# A nanobody against a CdiI immunity protein domain

The target is a CdiI immunity protein domain-containing protein from Luteitalea sp.: MRSRKARTQGKRRRAKPVLVAVFPELTQVLQGYLHEDFGIEHGSAHEAIAAYRADASDEERARFNREVGRFLRMVHGARISAIRRILARDFRSAWAPRSVAELRSVLFDREDESKSL

The starting binder is a nanobody: QVQLQESGGGLVQSGGSLRLSCAASRNISSFFSHGWYRQAPGNQRELVASIYKNGHTFYVDSVKGRFTISRDIAENTVYLQMNSLNPEDTAVYYCKGYAYDDWYFDDYWGKGTQVTVSS

In silico complex, binder last:
Amino acid sequence: MRSRKARTQGKRRRAKPVLVAVFPELTQVLQGYLHEDFGIEHGSAHEAIAAYRADASDEERARFNREVGRFLRMVHGARISAIRRILARDFRSAWAPRSVAELRSVLFDREDESKSL
Amino acid sequence: QVQLQESGGGLVQSGGSLRLSCAASRNISSFFSHGWYRQAPGNQRELVASIYKNGHTFYVDSVKGRFTISRDIAENTVYLQMNSLNPEDTAVYYCKGYAYDDWYFDDYWGKGTQVTVSS
Repeated sequence: MRSRKARTQGKRRRAKPVLVAVFPELTQVLQGYLHEDFGIEHGSAHEAIAAYRADASDEERARFNREVGRFLRMVHGARISAIRRILARDFRSAWAPRSVAELRSVLFDREDESKSL
Repeated sequence: QVQLQESGGGLVQSGGSLRLSCAASRNISSFFSHGWYRQAPGNQRELVASIYKNGHTFYVDSVKGRFTISRDIAENTVYLQMNSLNPEDTAVYYCKGYAYDDWYFDDYWGKGTQVTVSS
């Protein structure tokens, strides 16, 4: 009966990535707002995240902020090339930040944090 | 299985208008966004306009002011009104739905409808 499980599960080729399960709100933002046309539609990654924050509820923004904090701690010290691979492969985002500074600036949305950058 | 079906293409003279429709087999409110794309022979498929679930719209510069994307939830249909058409608008036009499905967002494409603008 091994074939029945493989036969019916097209989702096997799209196996649940561990990071998608751990970062559900971040995943939806990275895919939904930072998709392959985000530069044309929003202008920049900053503007795409601003659009998300304008659309989101207080609870969604709070979850996103917590997940961003956790994500940034997880990748602390990693090279930007490794982070870009995680974003592309695990999160299926079209956004390829050029530096850790850009990564933090786009994702971390606090007035004091954005001003201190 | 999600299906999108375009209609309303055809031959029109320069300066004319057409309205494209995109009927969906699932509730269009369940999509994060819809888009219209076009592809002329020998070119890459390019974004024309998009509409988000919250009603925000986007247009590329070449169609801004001439094209209007809209949707009708009751008719479960997305529209592209194309005015002041010129020969450079000649292309196959595709409807795209973008929605969270399973673990990821997926693109759902229609088969396209030909728009031909004669001089």

Numbering is sequential along each chain rather than by an antibody scheme. Nothing here has been made or tested; all structures and effects on binding are predictions.

The site is largely helical. Initially, the binder's CDR1 rests against target Gly32 and Tyr33, while CDR2 meets His35, Ile40, Glu41, His42 and Asp55. CDR3 lies along target Gln28 and Gln31 and reaches Arg14, Val20 and Arg92. Each step mutates the working design, the best so far.

## The loops across the site

Problem 1. What happens with Phe58Ser in CDR2 and Lys96Arg, Tyr104Pro and Asp106Leu in CDR3?

Solution. The modelled interface deteriorates sharply, leaving no reliable pose. The set removes the binder's Phe58 ring from target Ile40 and Glu41, its Tyr104 ring from around Val20 and Arg92, and its Asp106 salt bridge to Arg14. Any of these could matter.

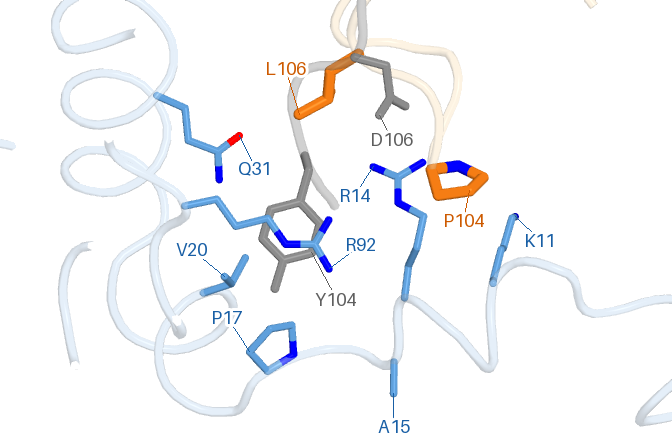
Tyr104Pro and Asp106Leu, overlaid on the earlier pose near target Arg14 and Arg92, with old side chains gray, new ones orange and target residues blue. In every panel, a dashed line is a polar contact in that particular model; the text follows the consensus of the predictions, so the two can differ.

Problem 2. How do Phe32Tyr, Tyr52His, Tyr100Asn and Asp106Ser fare?

Solution. They are computed to be unfavorable, and the pose becomes uncertain. Binder Phe32 had rested on target Gly32 and Tyr33, and binder Tyr52 had hydrogen-bonded to His35, Glu41 and His42. Histidine has a shorter reach than tyrosine, but no single cause is isolated.

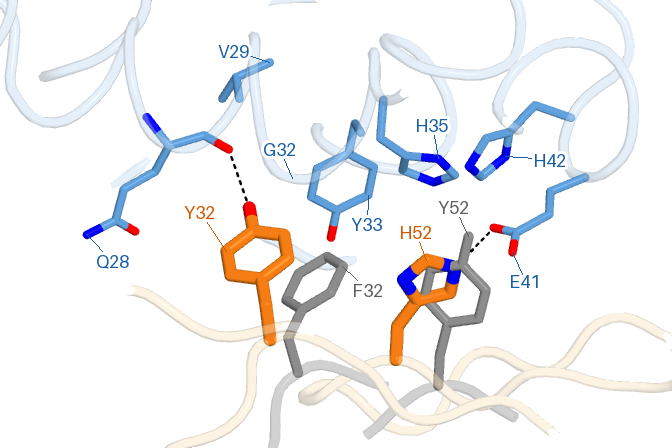
Tyr52His and Phe32Tyr near target Gly32, Tyr33 and Glu41.

Problem 3. What about Ser50His, Phe58His, Asp101Trp and Phe105Gln?

Solution. The modelled interface deteriorates badly, with no dependable placement. A bulky ring replaces the binder serine that hydrogen-bonded to target Glu41, and polar groups replace the phenylalanines against Ile40 and Gln28. Crowding and lost packing are both plausible.

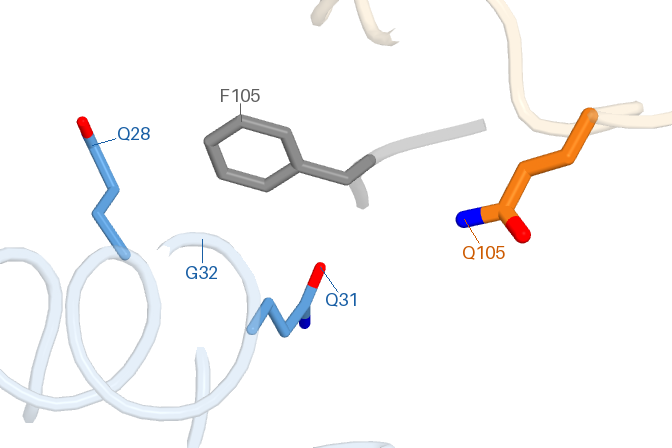
Phe105Gln, overlaid on the earlier pose beside target Gln28 and Gln31.

Problem 4. Where do Ser50Tyr, Phe58Ile, Tyr98Leu and Asp102Trp lead?

Solution. The set is computed to be strongly unfavorable, and docking is again uncertain. Binder position 50 grows beside target Glu41, while leucine lacks the hydroxyl that Tyr98 could offer the backbone of target Gln31. Binder Asp102 had only grazed the target.

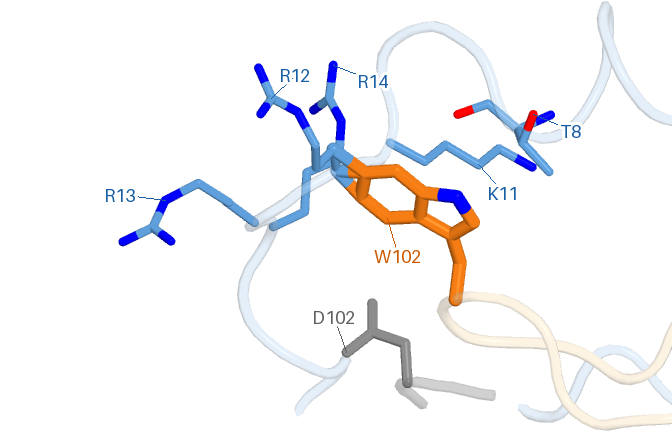
Asp102Trp near target Lys11 and Arg14.

Problem 5. What follows from Phe58Tyr, Tyr98Asp, Asp101Pro and Tyr104Leu?

Solution. The modelled interface deteriorates steeply and no trustworthy pose emerges. The binder gives up two rings that lay against target Gln31, and proline constrains its backbone where Asp101 had hydrogen-bonded to Arg14. The starting sequence remains the working design.

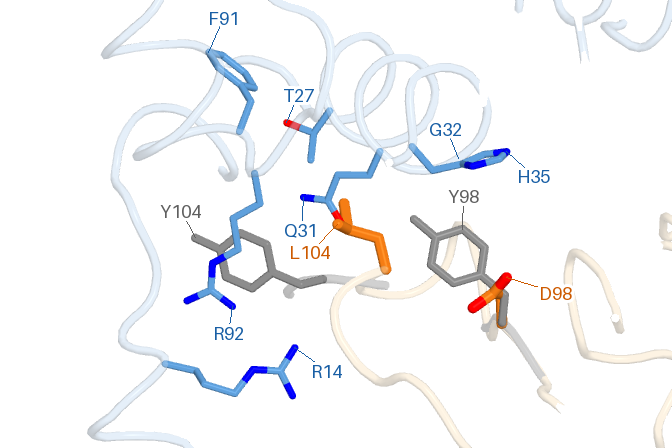
Tyr104Leu and Tyr98Asp, overlaid on the earlier pose near target Gln31 and Arg92.

## CDR2 and its neighbors

Problem 6. What does Thr57Ile do in CDR2?

Solution. The modelled interface is essentially unchanged, and the mutation is set aside. Neither side chain holds a contact. Binder Tyr100 picks up packing on target Gln28, and Trp103 on Val20 and Ala21, without a net benefit.

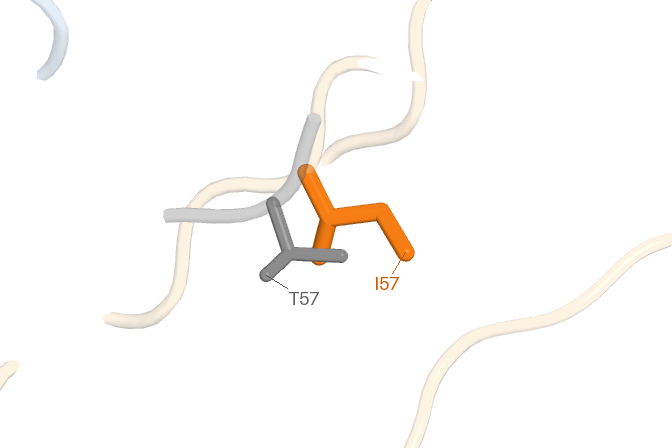
Thr57Ile, with no target residue close enough to draw.

Problem 7. And Tyr52Ser, also in CDR2?

Solution. It is computed to be favorable and enters the working design. Yet serine loses the hydrogen bonds to target His35, Glu41 and His42, and binder Leu47 and Tyr104 lose packing on Glu41 and Val20, respectively. The contacts do not explain this gain.

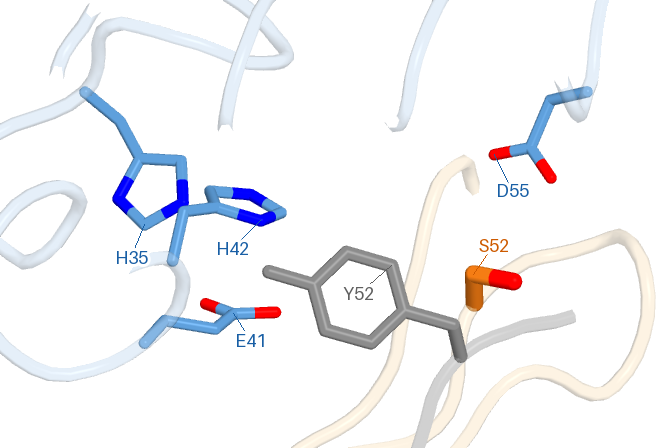
Tyr52Ser near target His35, Glu41 and His42.

Problem 8. What comes of Phe32His, Ser52Tyr, Asn54Gly and Tyr100Phe?

Solution. The modelled interface improves, and all four are kept. Binder His32 retains ring packing and adds a hydrogen bond to the backbone of target Gly32, which phenylalanine's side chain cannot make. Binder Tyr52 recovers its hydrogen bonds, and Phe100 settles against target Gln28, although Gly54 gives up the bond to Asp55. Credit belongs to the set.

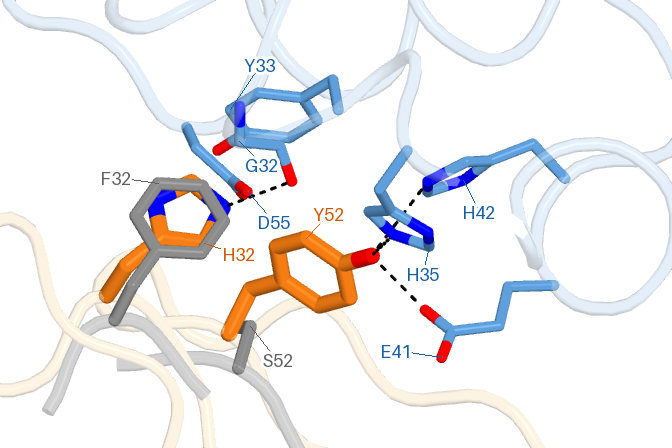
Ser52Tyr and Phe32His near target Gly32, Tyr33, Glu41 and His42.

## The CDR3 rings

Problem 9. How does Trp103Tyr fare?

Solution. This mutation is computed to be unfavorable. The binder's tryptophan lay against target Pro17 and Ala21, whereas tyrosine meets Val20 and Ala21. In this version of the loop, the smaller ring may cover the nonpolar patch less well.

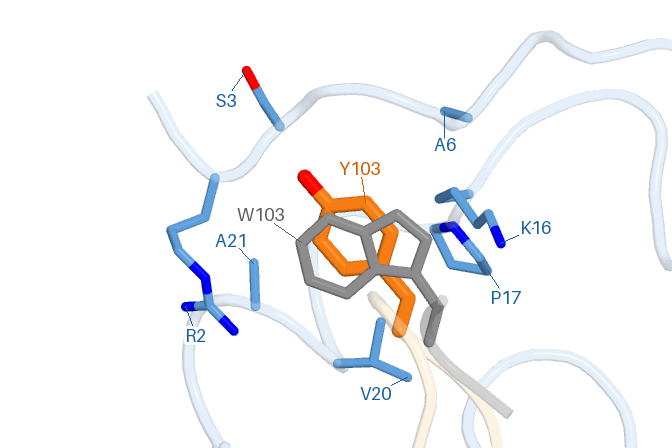
Trp103Tyr near target Pro17, Val20 and Ala21.

Problem 10. What is the effect of Phe100His?

Solution. The modelled interface deteriorates greatly. Histidine loses the packing on target Gln28, and binder Asp107 comes near the like-charged target Glu36. New contacts from binder Tyr98 and Tyr104 do not compensate, suggesting that position 100 prefers a larger, less polar ring.

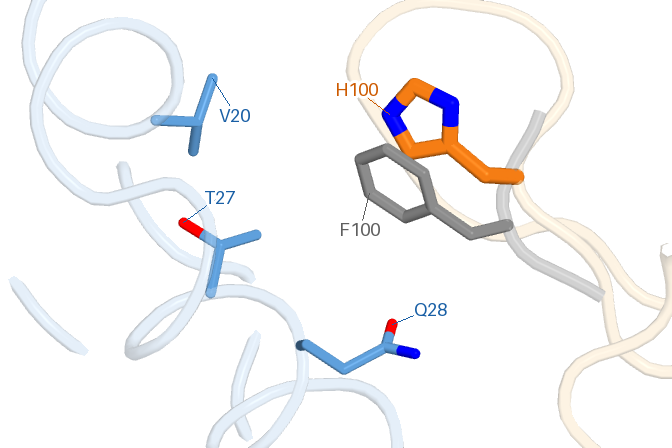
Phe100His near target Thr27 and Gln28.

## Around target Glu41

Problem 11. What happens with His32Leu, Ser50Asn, Tyr52Asn and Asp107Tyr?

Solution. Together they are computed to be highly unfavorable, with no convincing pose. Leucine cannot replace the side-chain hydrogen bond to target Gly32, and asparagine is probably too short to span His35, Glu41 and His42. Their separate effects are unknown.

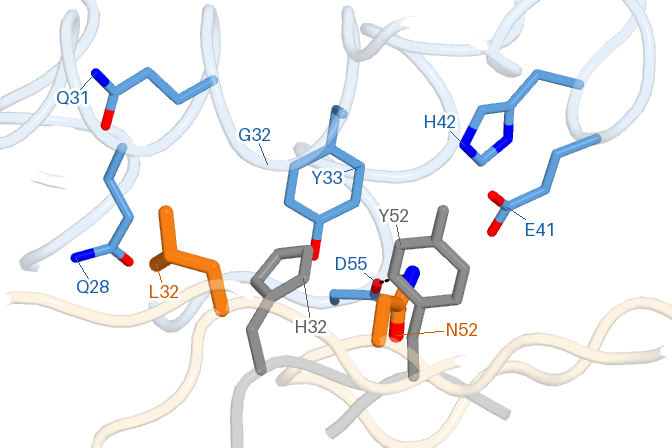
Tyr52Asn and His32Leu near target Gly32, Tyr33 and Glu41.

Problem 12. What about Ser50Gly alone?

Solution. The modelled interface deteriorates severely, although this serine only brushes target Glu41. Binder Tyr52 loses its bond to His35 and its packing on Glu41, and Phe58 leaves Ile40, despite new backbone bonds from CDR2 to target Asp55. Serine may hold its neighbors in position, which flexible glycine does less well.

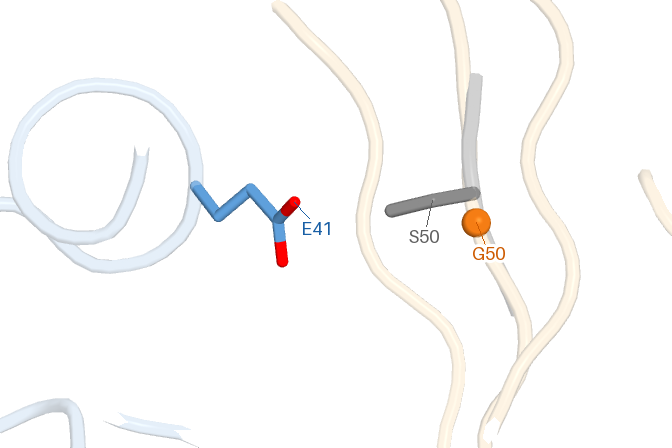
Ser50Gly beside target Glu41.

## CDR3 from target Arg92 to Gln31

Problem 13. How does Tyr104Asp play out?

Solution. The swap is computed to be unfavorable. Aspartate forms a salt bridge with target Arg92, and binder Asp102 gains one with Arg13, but the ring's packing on Arg14 and Pro17 disappears. Broad contact seems worth more here than charge pairing.

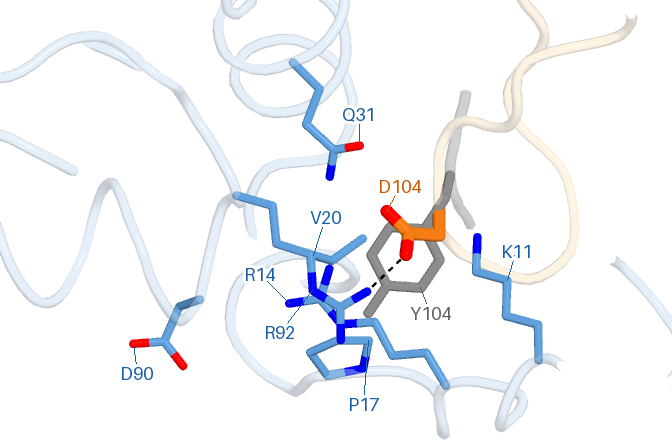
Tyr104Asp near target Arg14, Pro17 and Arg92.

Problem 14. What does Trp103Leu do?

Solution. The modelled interface deteriorates. Leucine keeps target Ala21 but loses Pro17, as tyrosine did, so nonpolar character alone appears insufficient. The working design is still that of step 8.

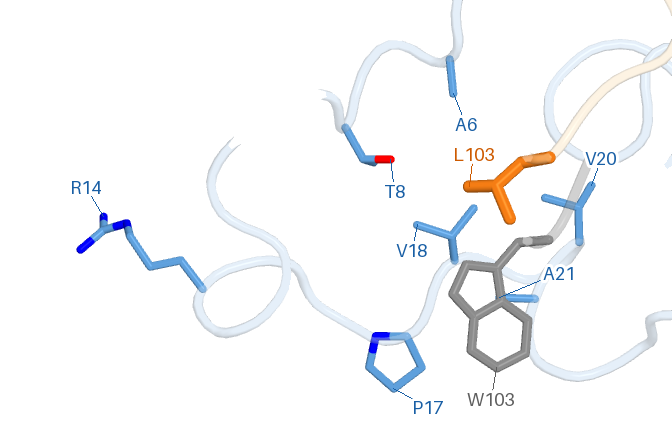
Trp103Leu near target Pro17 and Ala21.

Problem 15. What results from Ala99Ile, Trp103Tyr, Phe105Leu and Asp107Ser?

Solution. The combination is computed to be favorable and is carried forward. Binder Tyr103 packs on target Val20 and Ala21 and now makes a backbone hydrogen bond to Gln31. Binder Leu105 holds Gln31 but releases Gln28 and Gly32, while Phe100 gains Gln31 and Tyr98 loses its contacts. Neither Ile99 nor Ser107 steadily touches the target. Since Trp103Tyr alone was unfavorable, its companions presumably reshape the loop or supply the gain themselves.

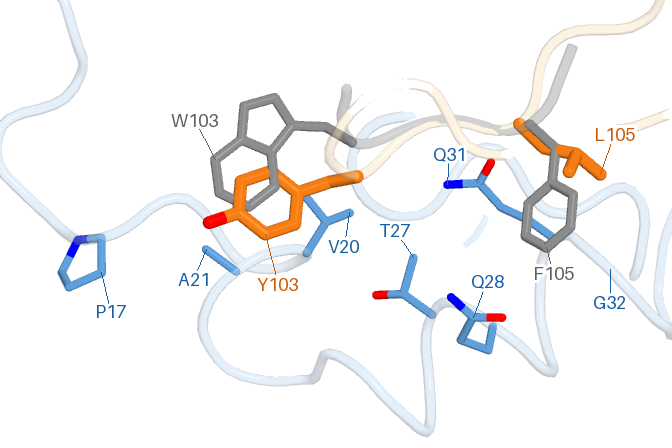
Trp103Tyr and Phe105Leu near target Val20, Ala21 and Gln31.

## CDR1 and the edges of the site

Problem 16. What does Ser33Arg do in CDR1?

Solution. The modelled interface improves, and arginine joins the working design. Serine had no lasting contact, whereas arginine hydrogen-bonds to the backbone of target Gly32 and lies against His35. Its length and hydrogen-bond donors likely account for the gain.

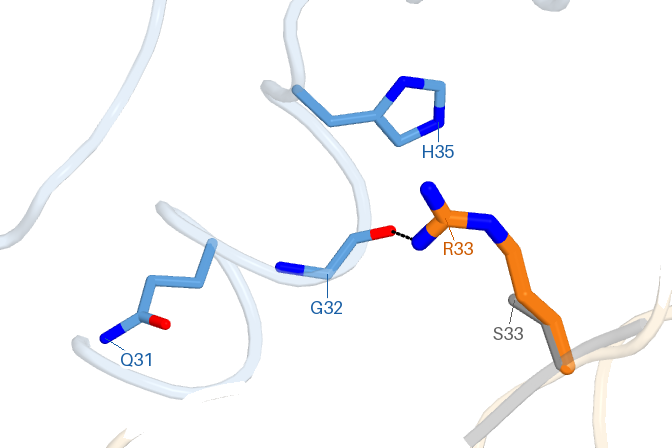
Ser33Arg near target Gly32 and His35.

Problem 17. What follows from Ile28Val, Thr57Ile, Tyr98Phe and Asp106Asn?

Solution. They are computed to be favorable, and all are kept. By now none of these binder positions steadily touches the target, before or after mutation, so contacts offer no explanation.

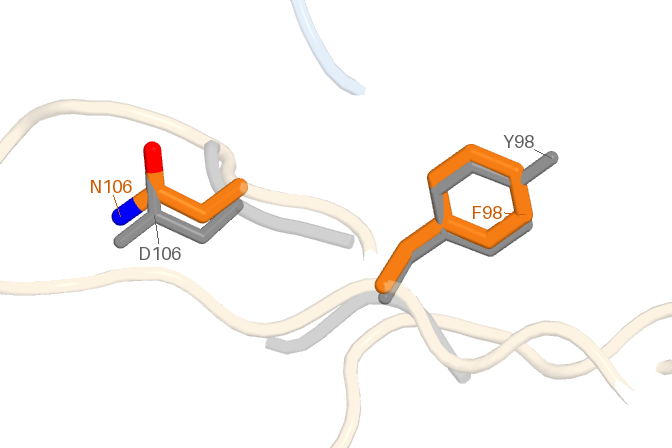
Asp106Asn and Tyr98Phe, with no target residue close enough to draw.

## What the target wants

Step 17 gives the best design, with a confidently modelled interface that is predicted to be far better than the start: QVQLQESGGGLVQSGGSLRLSCAASRNVSSFHRHGWYRQAPGNQRELVASIYKGGHIFYVDSVKGRFTISRDIAENTVYLQMNSLNPEDTAVYYCKGFIFDDYYLNSYWGKGTQVTVSS

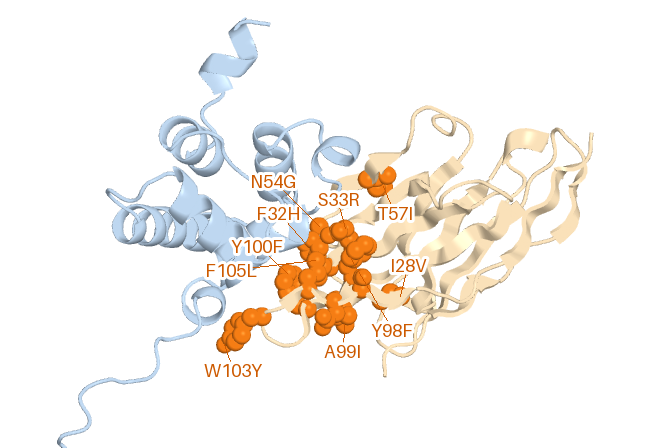
The final complex, with the target pale blue, the binder pale orange and side chains that differ from the start as orange spheres.

The predictions favor hydrogen-bond donors aimed at the backbone of target Gly32, supplied by binder His32 and Arg33, with the arginine's benefit shown on its own. Around target Glu41, they favor a small polar serine at binder position 50, with Leu47 and Phe58 providing packing, though neither was changed alone. Binder Tyr52 links target His35, Glu41 and His42, but serine did better in the starting design, so tyrosine is not indispensable.

In CDR3, the predictions favor a nonpolar ring at position 100 against target Gln28 and Gln31, and an aromatic at 104 against Val20 and Arg92. Position 103 needs to cover the patch around target Ala21, with tryptophan or, given suitable neighbors, tyrosine. The backbones of binder Tyr103 and Leu105 anchor the loop to target Gln31.

The predictions argue against glycine at binder position 50, histidine at 100, shrinking Trp103 in isolation and trading the ring at 104 for a salt bridge. Bulkier residues at 50 and replacements of Phe58 appeared only in unfavorable sets, so they call for caution, though their own effects are unresolved.